# Mutating a minibinder against a DUF309 domain-containing protein

The target is a DUF309 domain-containing protein from the Nitrospinae/Tectomicrobia group.

Target sequence: MPAYPIPWSEDSEAGLFLFNQREYWCAHEAWEQVWKASSDPPVRKFYQGLIQLAAGYVKLQQRHYKGALANLRKGLERFRELDDAVGDVEVPILYKQIVNQSRGVRVSLLDQGEERVLARPWDLWPQIERRAPGEPA

Starting binder sequence: SPSPEALRALDKLLKLLREASALPPGGFTPELKRRILEAGREVIAATESPFLKRAVSYAVAKVIREAEERNQ

Modelled complex:
């Protein structure tokens, strides 16, 4: 089956760049613009997933443990629903890496707590990489 | 889709930021700083995205500050 296309705009690019600079609130706002502009349910679900993961990392920066867990859970749920609905998607980022990394962060928060997660070097927190030509999302 | 002009300008900027970040202490030059500032302005001129403009401005300032600190 062909991969489901996800439109990727300059606001999408800004969100990517901001997320990787650890500007999670601004990444959230950039992707929210893209989310609001689409009426296509799989596209909305994809961006809602990114937005909710970014919101989780905002809460971690603010040391809001419950808010971080809630947002990470919601974002991961969006990507699971997307996978159930359309399976593979076509987008210029390796979004499955950030999904898997965020799953690991949520597990660590549940098992070890906020202090252990925050003790890790900041540059080892999730990063979104662009997809190489021909590389699966 | 992002404009080809904005993407080309962004790719140019990203290469310069990577170069600056990889320099050993003392390696950051006024010439590289000028090229980074110019490339940043080119991205800002090429995009209509307020969020991309903010991202570029922040990253340019951060990388330059860190590179100058490593020169000391």
């Amino acid at each position: 089956m062909p991969a489901y296309p996800i439109p990727w705009s300059e606001d999408s690019e800004a969100g990517l760049f901001l997320f990787n600079q650890r500007e999670y609130w601004c990444a959230h706002e950039a992707w929210e613009q893209v989310w609001k502009a689409s009426s296509d349910p799989p596209v909305r679900k994809f961006y809602q997933g990114l937005i909710q993961l970014a919101a989780g990392y905002v809460k971690l920066q603010q040391r809001h443990y419950k808010g971080a867990l809630a947002n990470l859970r919601k974002g991961l749920e969006r990507f699971r629903e997307l996978d159930d609905a359309v399976g593979d998607v076509e987008v210029p980022i390796l979004y499955k890496q950030i999904v898997n990394q965020s799953r690991g962060v949520r597990v660590s928060l549940l098992d070890q707590g906020e202090e252990r997660v925050l003790a890790r070097p900041w540059d080892l927190w999730p990063q979104i990489e662009r997809r190489a030509p021909g590389e699966p999302a | 889709s992002p404009s080809p002009e904005a993407l080309r300008a962004l790719d140019k900027l990203l290469k310069l930021l990577r170069e600056a970040s990889a320099l050993p202490p003392g390696g950051f030059t006024p010439e590289l700083k000028r090229r980074i500032l110019e490339a940043g302005r080119e991205v800002i001129a090429a995009t209509e995205s307020p969020f991309l403009k903010r991202a570029v401005s922040y990253a340019v300032a951060k990388v330059i500050r860190e590179a100058e600190e490593r020169n000391q």

However plausible they look, all structures and binding effects here are computed predictions, not measurements.

## 1. P2Y

The binder mutation P2Y causes a large predicted loss of affinity. The proline, in the binder's N-terminal loop, rests against target W8, S9 and E10. With tyrosine there, the binder cannot be placed reliably, which suggests that the bulky ring fits poorly where compact proline sits.

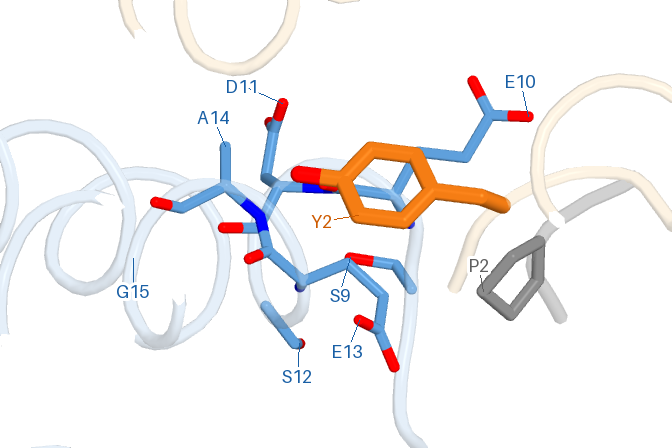
P2Y laid onto the earlier pose near target S9, E10 and E13, with the old side chain gray, the new one orange and target residues blue. Throughout, dashed lines are the polar contacts of just the one model drawn; a bond that most other predictions lack is treated as absent in the text.

## 2. A55W

A55W ranks lower than the starting design. The alanine, in binder helix 3, touches target L18, and the mutant has no dependable modelled position. Tryptophan probably needs more room than this close approach allows.

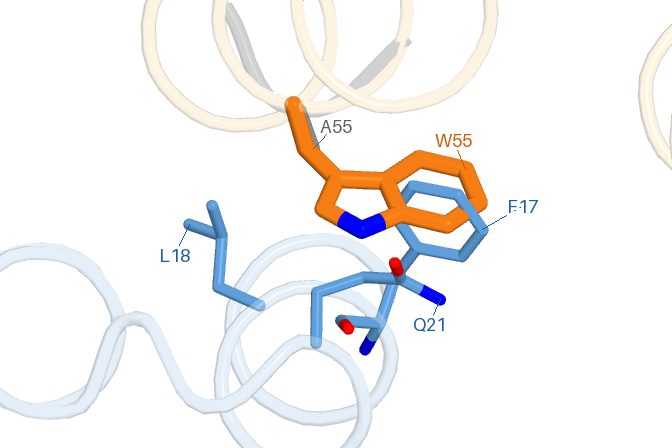
A55W laid onto the earlier pose, beside target F17, L18 and Q21.

## 3. A59L

With A59L, predicted affinity decreases. Binder A59, a turn further along helix 3, lies against target F17. Leucine is chemically suited to an aromatic neighbour, so its shape may be at fault, but the mutant's placement is too uncertain to tell.

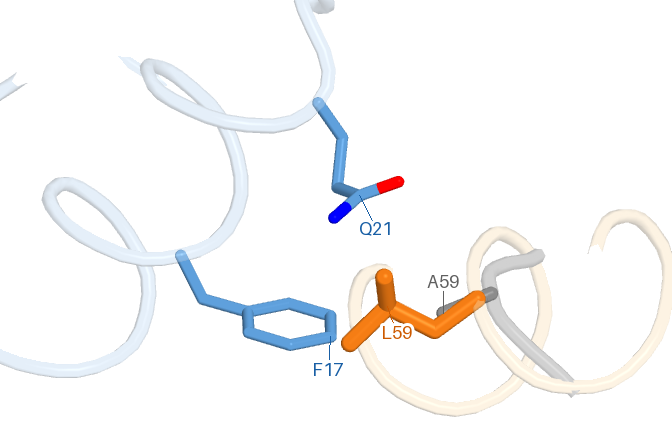
A59L superimposed on the earlier pose, with target F17 and Q21.

## 4. F51R

The F51R mutant ranks worse than the start. Binder F51, in helix 3, contacts target E29, A30 and Q33. Arginine could in principle pair with that glutamate, yet no reliable complex emerges. The site appears to prefer a nonpolar side chain.

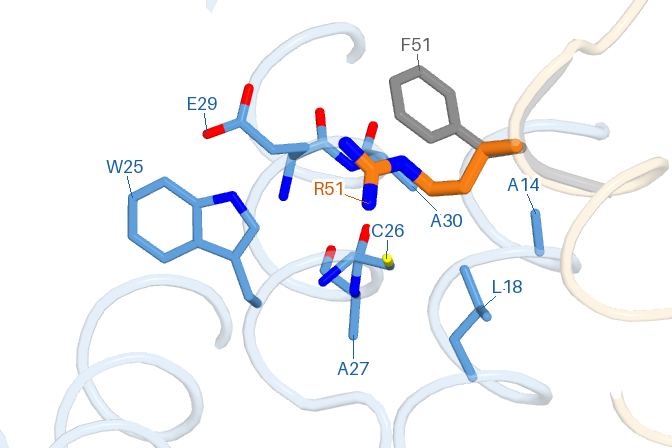
F51R laid onto the earlier pose, near target A14, L18, E29 and A30.

## 5. A59V

A59V brings a large predicted gain. Valine keeps alanine's contact with target F17 and also reaches target Q21. Since leucine ranks lower here, the likely explanation is a shallow space that a short, branched side chain fills without crowding. This mutant becomes the best design so far.

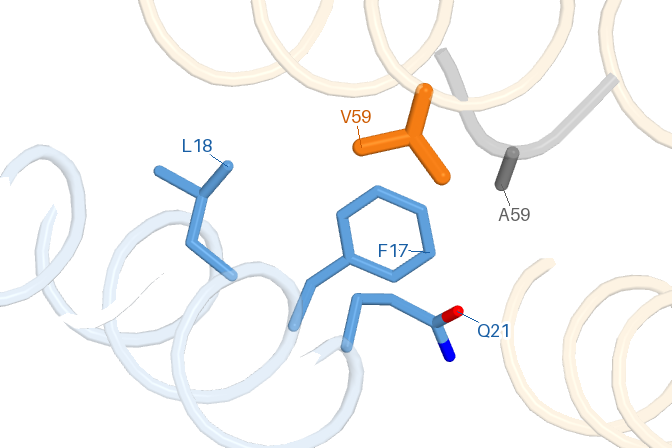
A59V beside target F17, L18 and Q21.

## 6. A6L

Adding A6L increases predicted affinity. In binder helix 1, alanine only grazes target E10, whereas leucine lies against it, plausibly covering the glutamate's nonpolar stem. Elsewhere, a backbone hydrogen bond to target E10 is lost at binder S3 and gained at S49. Binder A55 now meets target F17, while binder L7 eases away from target E13 and R130. These shifts may also contribute, and A6L is carried forward with A59V.

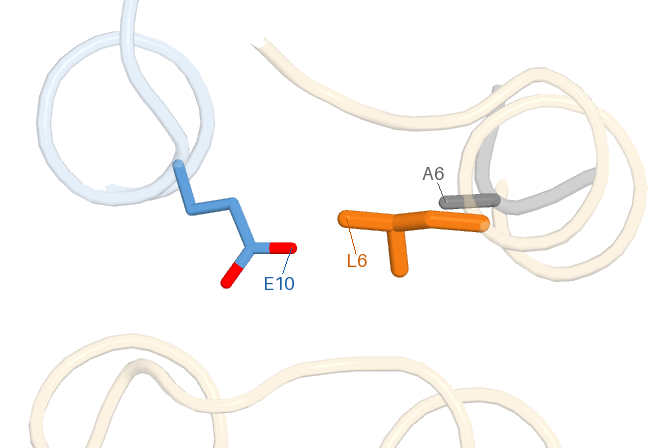
A6L next to target E10.

## 7. L7R and V59A

Together, L7R and V59A rank far lower than the best design so far. Binder L7, in helix 1, only brushes target E13 and R130, and arginine brings a positive charge up against the positive R130. Alanine at binder position 59 gives up target Q21, and a new contact between binder L10 and target F17 does not compensate. Mutant 5 suggests that losing valine is costly; charge repulsion may add to that, but is not tested separately.

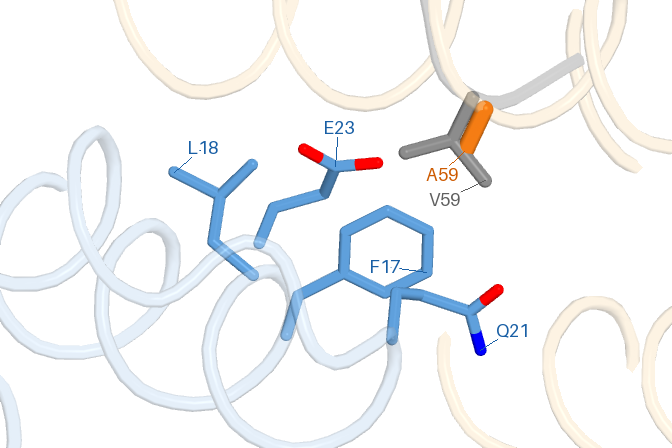
V59A with target F17, L18, Q21 and E23.

## 8. P2M

Predicted affinity is lower with P2M. Methionine touches target E10 and E13 but abandons target W8 and S9, and binder A55 loses target F17. As with tyrosine, the result suggests that proline's small, rigid ring suits this target loop, so proline stays.

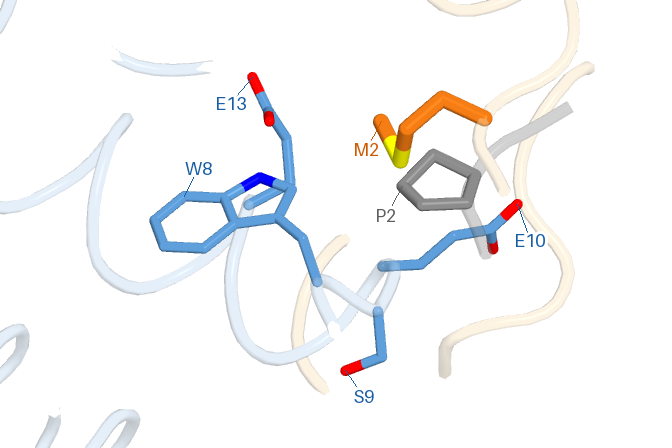
P2M beside target W8, S9, E10 and E13.

## 9. S1Y

S1Y leaves predicted affinity about the same. The binder's terminal serine hardly reaches target W8. Tyrosine lies against target W8 and P92, forms a backbone-to-backbone hydrogen bond with W8, and hydrogen-bonds to target R130. These added contacts do not explain the unchanged ranking, and the mutation is not kept.

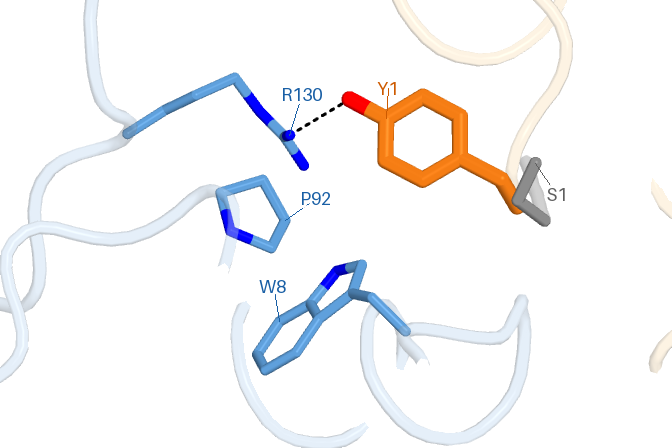
S1Y with target W8, P92 and R130.

## 10. L14T

The L14T mutant ranks about level with the best design so far. Leucine in binder helix 1 leans on target F17, which the shorter threonine only skims, and binder A55 also loses that ring. These contacts seem dispensable, perhaps because binder V59 still covers it. The mutation is set aside.

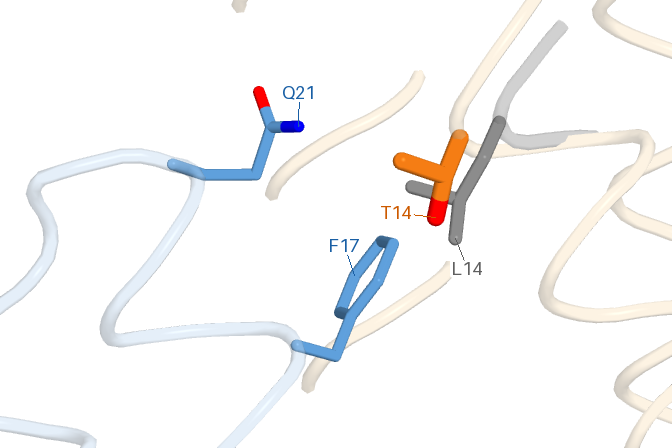
L14T near target F17 and Q21.

## 11. L7Q and F51L

Combining L7Q with F51L makes little difference to predicted affinity. Binder Q7 stays at the margin, just reaching target R130. Binder L51 retains target A30 and Q33 and exchanges E29 for D11 and A14. The binder's own D11 gains a salt bridge with target R130, while binder A55 loses target F17. The mutations could each be neutral or could offset one another, and the best design so far is unchanged.

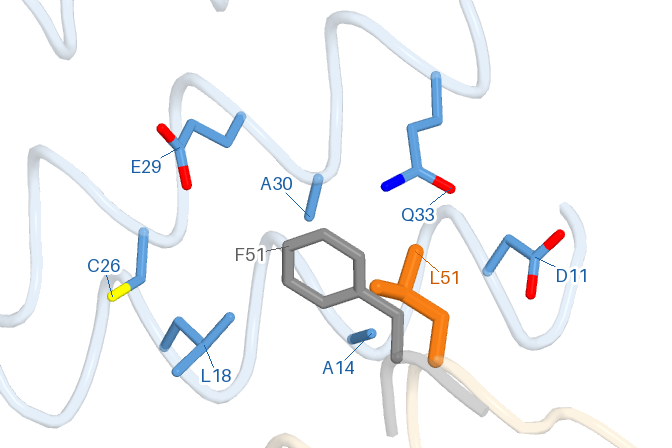
F51L among target D11, A14, E29, A30 and Q33.

## 12. T47I

Predicted affinity decreases sharply with T47I. The threonine, in the binder loop before helix 3, hydrogen-bonds to target E10. Isoleucine is similarly branched but has no hydroxyl; it makes no lasting target contact, and the binder sits differently. The hydrogen bond probably helps set the binder's position, and threonine is retained.

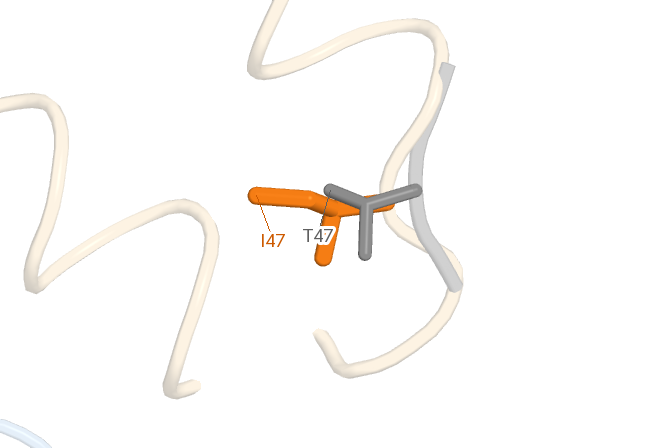
T47I with the old binder laid onto the new pose, where no target residue is near enough to draw.

## 13. V59Q

V59Q ranks worse than the best design so far. Glutamine keeps target F17 and Q21, adds a hydrogen bond to Q21 and reaches target E23, which binder Y58 loses. Binder L7 and L10 also gain contacts with target E13 and F17, respectively. As with leucine, a longer side chain may fit this space poorly, and partly burying an amide could carry its own cost. Valine remains.

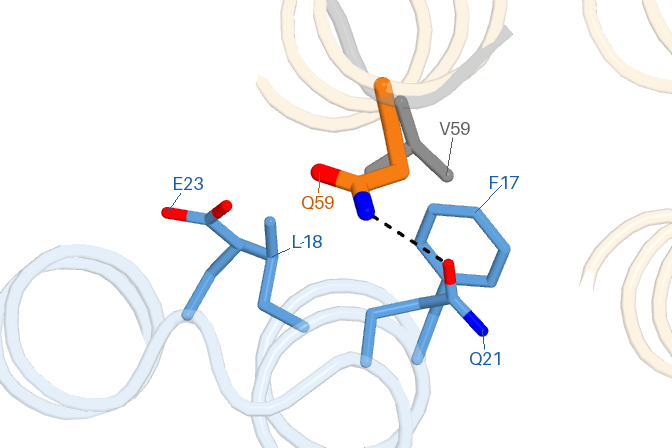
V59Q beside target F17, L18, Q21 and E23.

## 14. E48H

With E48H, predicted affinity holds roughly steady. Either residue in this binder loop hydrogen-bonds to target E10 through its backbone, which may be why the side chain matters little. The mutation is not adopted.

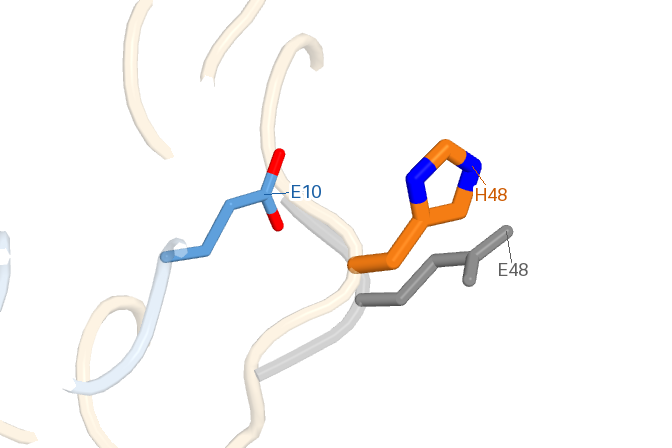
E48H next to target E10.

## 15. T47R and S49R

The double mutant T47R and S49R shows a large predicted loss. Beforehand, binder T47 hydrogen-bonds to target E10, while binder S49 nestles against E10, bonds to it through the backbone and hydrogen-bonds to target D11. Neither arginine holds a stable target contact, and the binder changes position. Opposite charge apparently cannot replace the close fit of small hydroxyl side chains, although the two mutations' effects cannot be separated. Both are discarded.

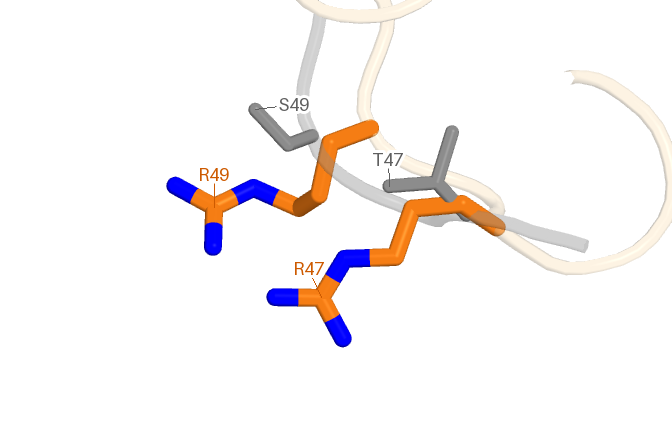
T47R and S49R with the old binder laid onto the new pose, with no target residue close enough to show.

## 16. L14T and F51L

Pairing L14T with F51L gives higher predicted affinity than the best design so far. Binder L51 again trades target E29 for D11 and A14 while keeping A30 and Q33. Binder T14 only skims target F17 and binder A55 loses it, but binder L17 gains target Q21, perhaps because helix 1 settles differently. L14T alone changes the ranking little, as does F51L with L7Q, so the predicted gain is best assigned to the combination. Both mutations are kept.

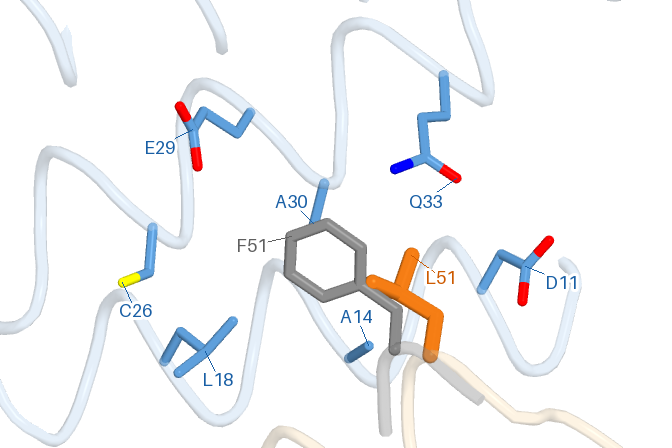
F51L with target D11, A14, L18, A30 and Q33.

## The final design

Mutant 16 is the overall best. It carries A6L, L14T, F51L and A59V, ranks far higher than the start, and has a confidently predicted interface.

Final binder sequence: SPSPELLRALDKLTKLLREASALPPGGFTPELKRRILEAGREVIAATESPLLKRAVSYVVAKVIREAEERNQ

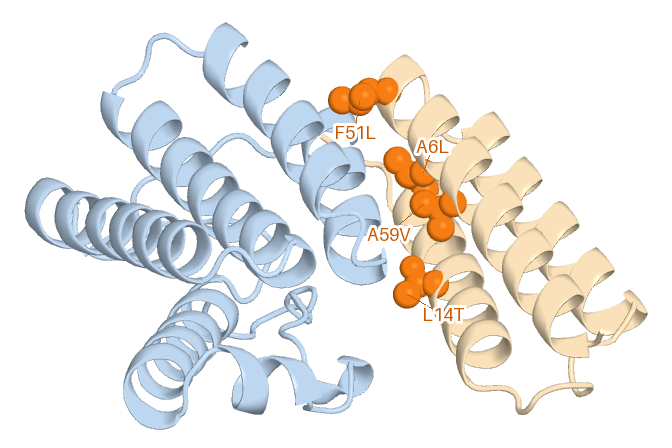
The final complex, with the target pale blue, the binder pale orange and side chains that differ from the start as orange spheres.

## What this target wants from a binder

At target E10 and D11, the predictions favor small hydrogen-bonding side chains at binder positions 47 and 49, supported by the backbone of position 48. They also favor leucine at binder position 6 against target E10, and proline at position 2 beside target W8 and S9.

Along the target helices, they favor nonpolar side chains of closely matched size: binder V59 against target F17 and Q21, binder A55 against target L18, and binder L51, when paired with T14, against target A14 and A30. In the final model, binder L13, L17 and V56 also surround target F17, binder R18 hydrogen-bonds to target Q127, and binder K62 forms a salt bridge with target E23, though no mutant tests these positions.

The predictions argue against tyrosine or methionine at binder position 2, tryptophan at 55, leucine or glutamine at 59, and loss of the hydroxyl at 47. They also disfavor arginine at 51, or at 47 and 49 together, despite the acidic target residues nearby. On this surface, predicted affinity appears to depend more on fit than on added contacts or opposite charge.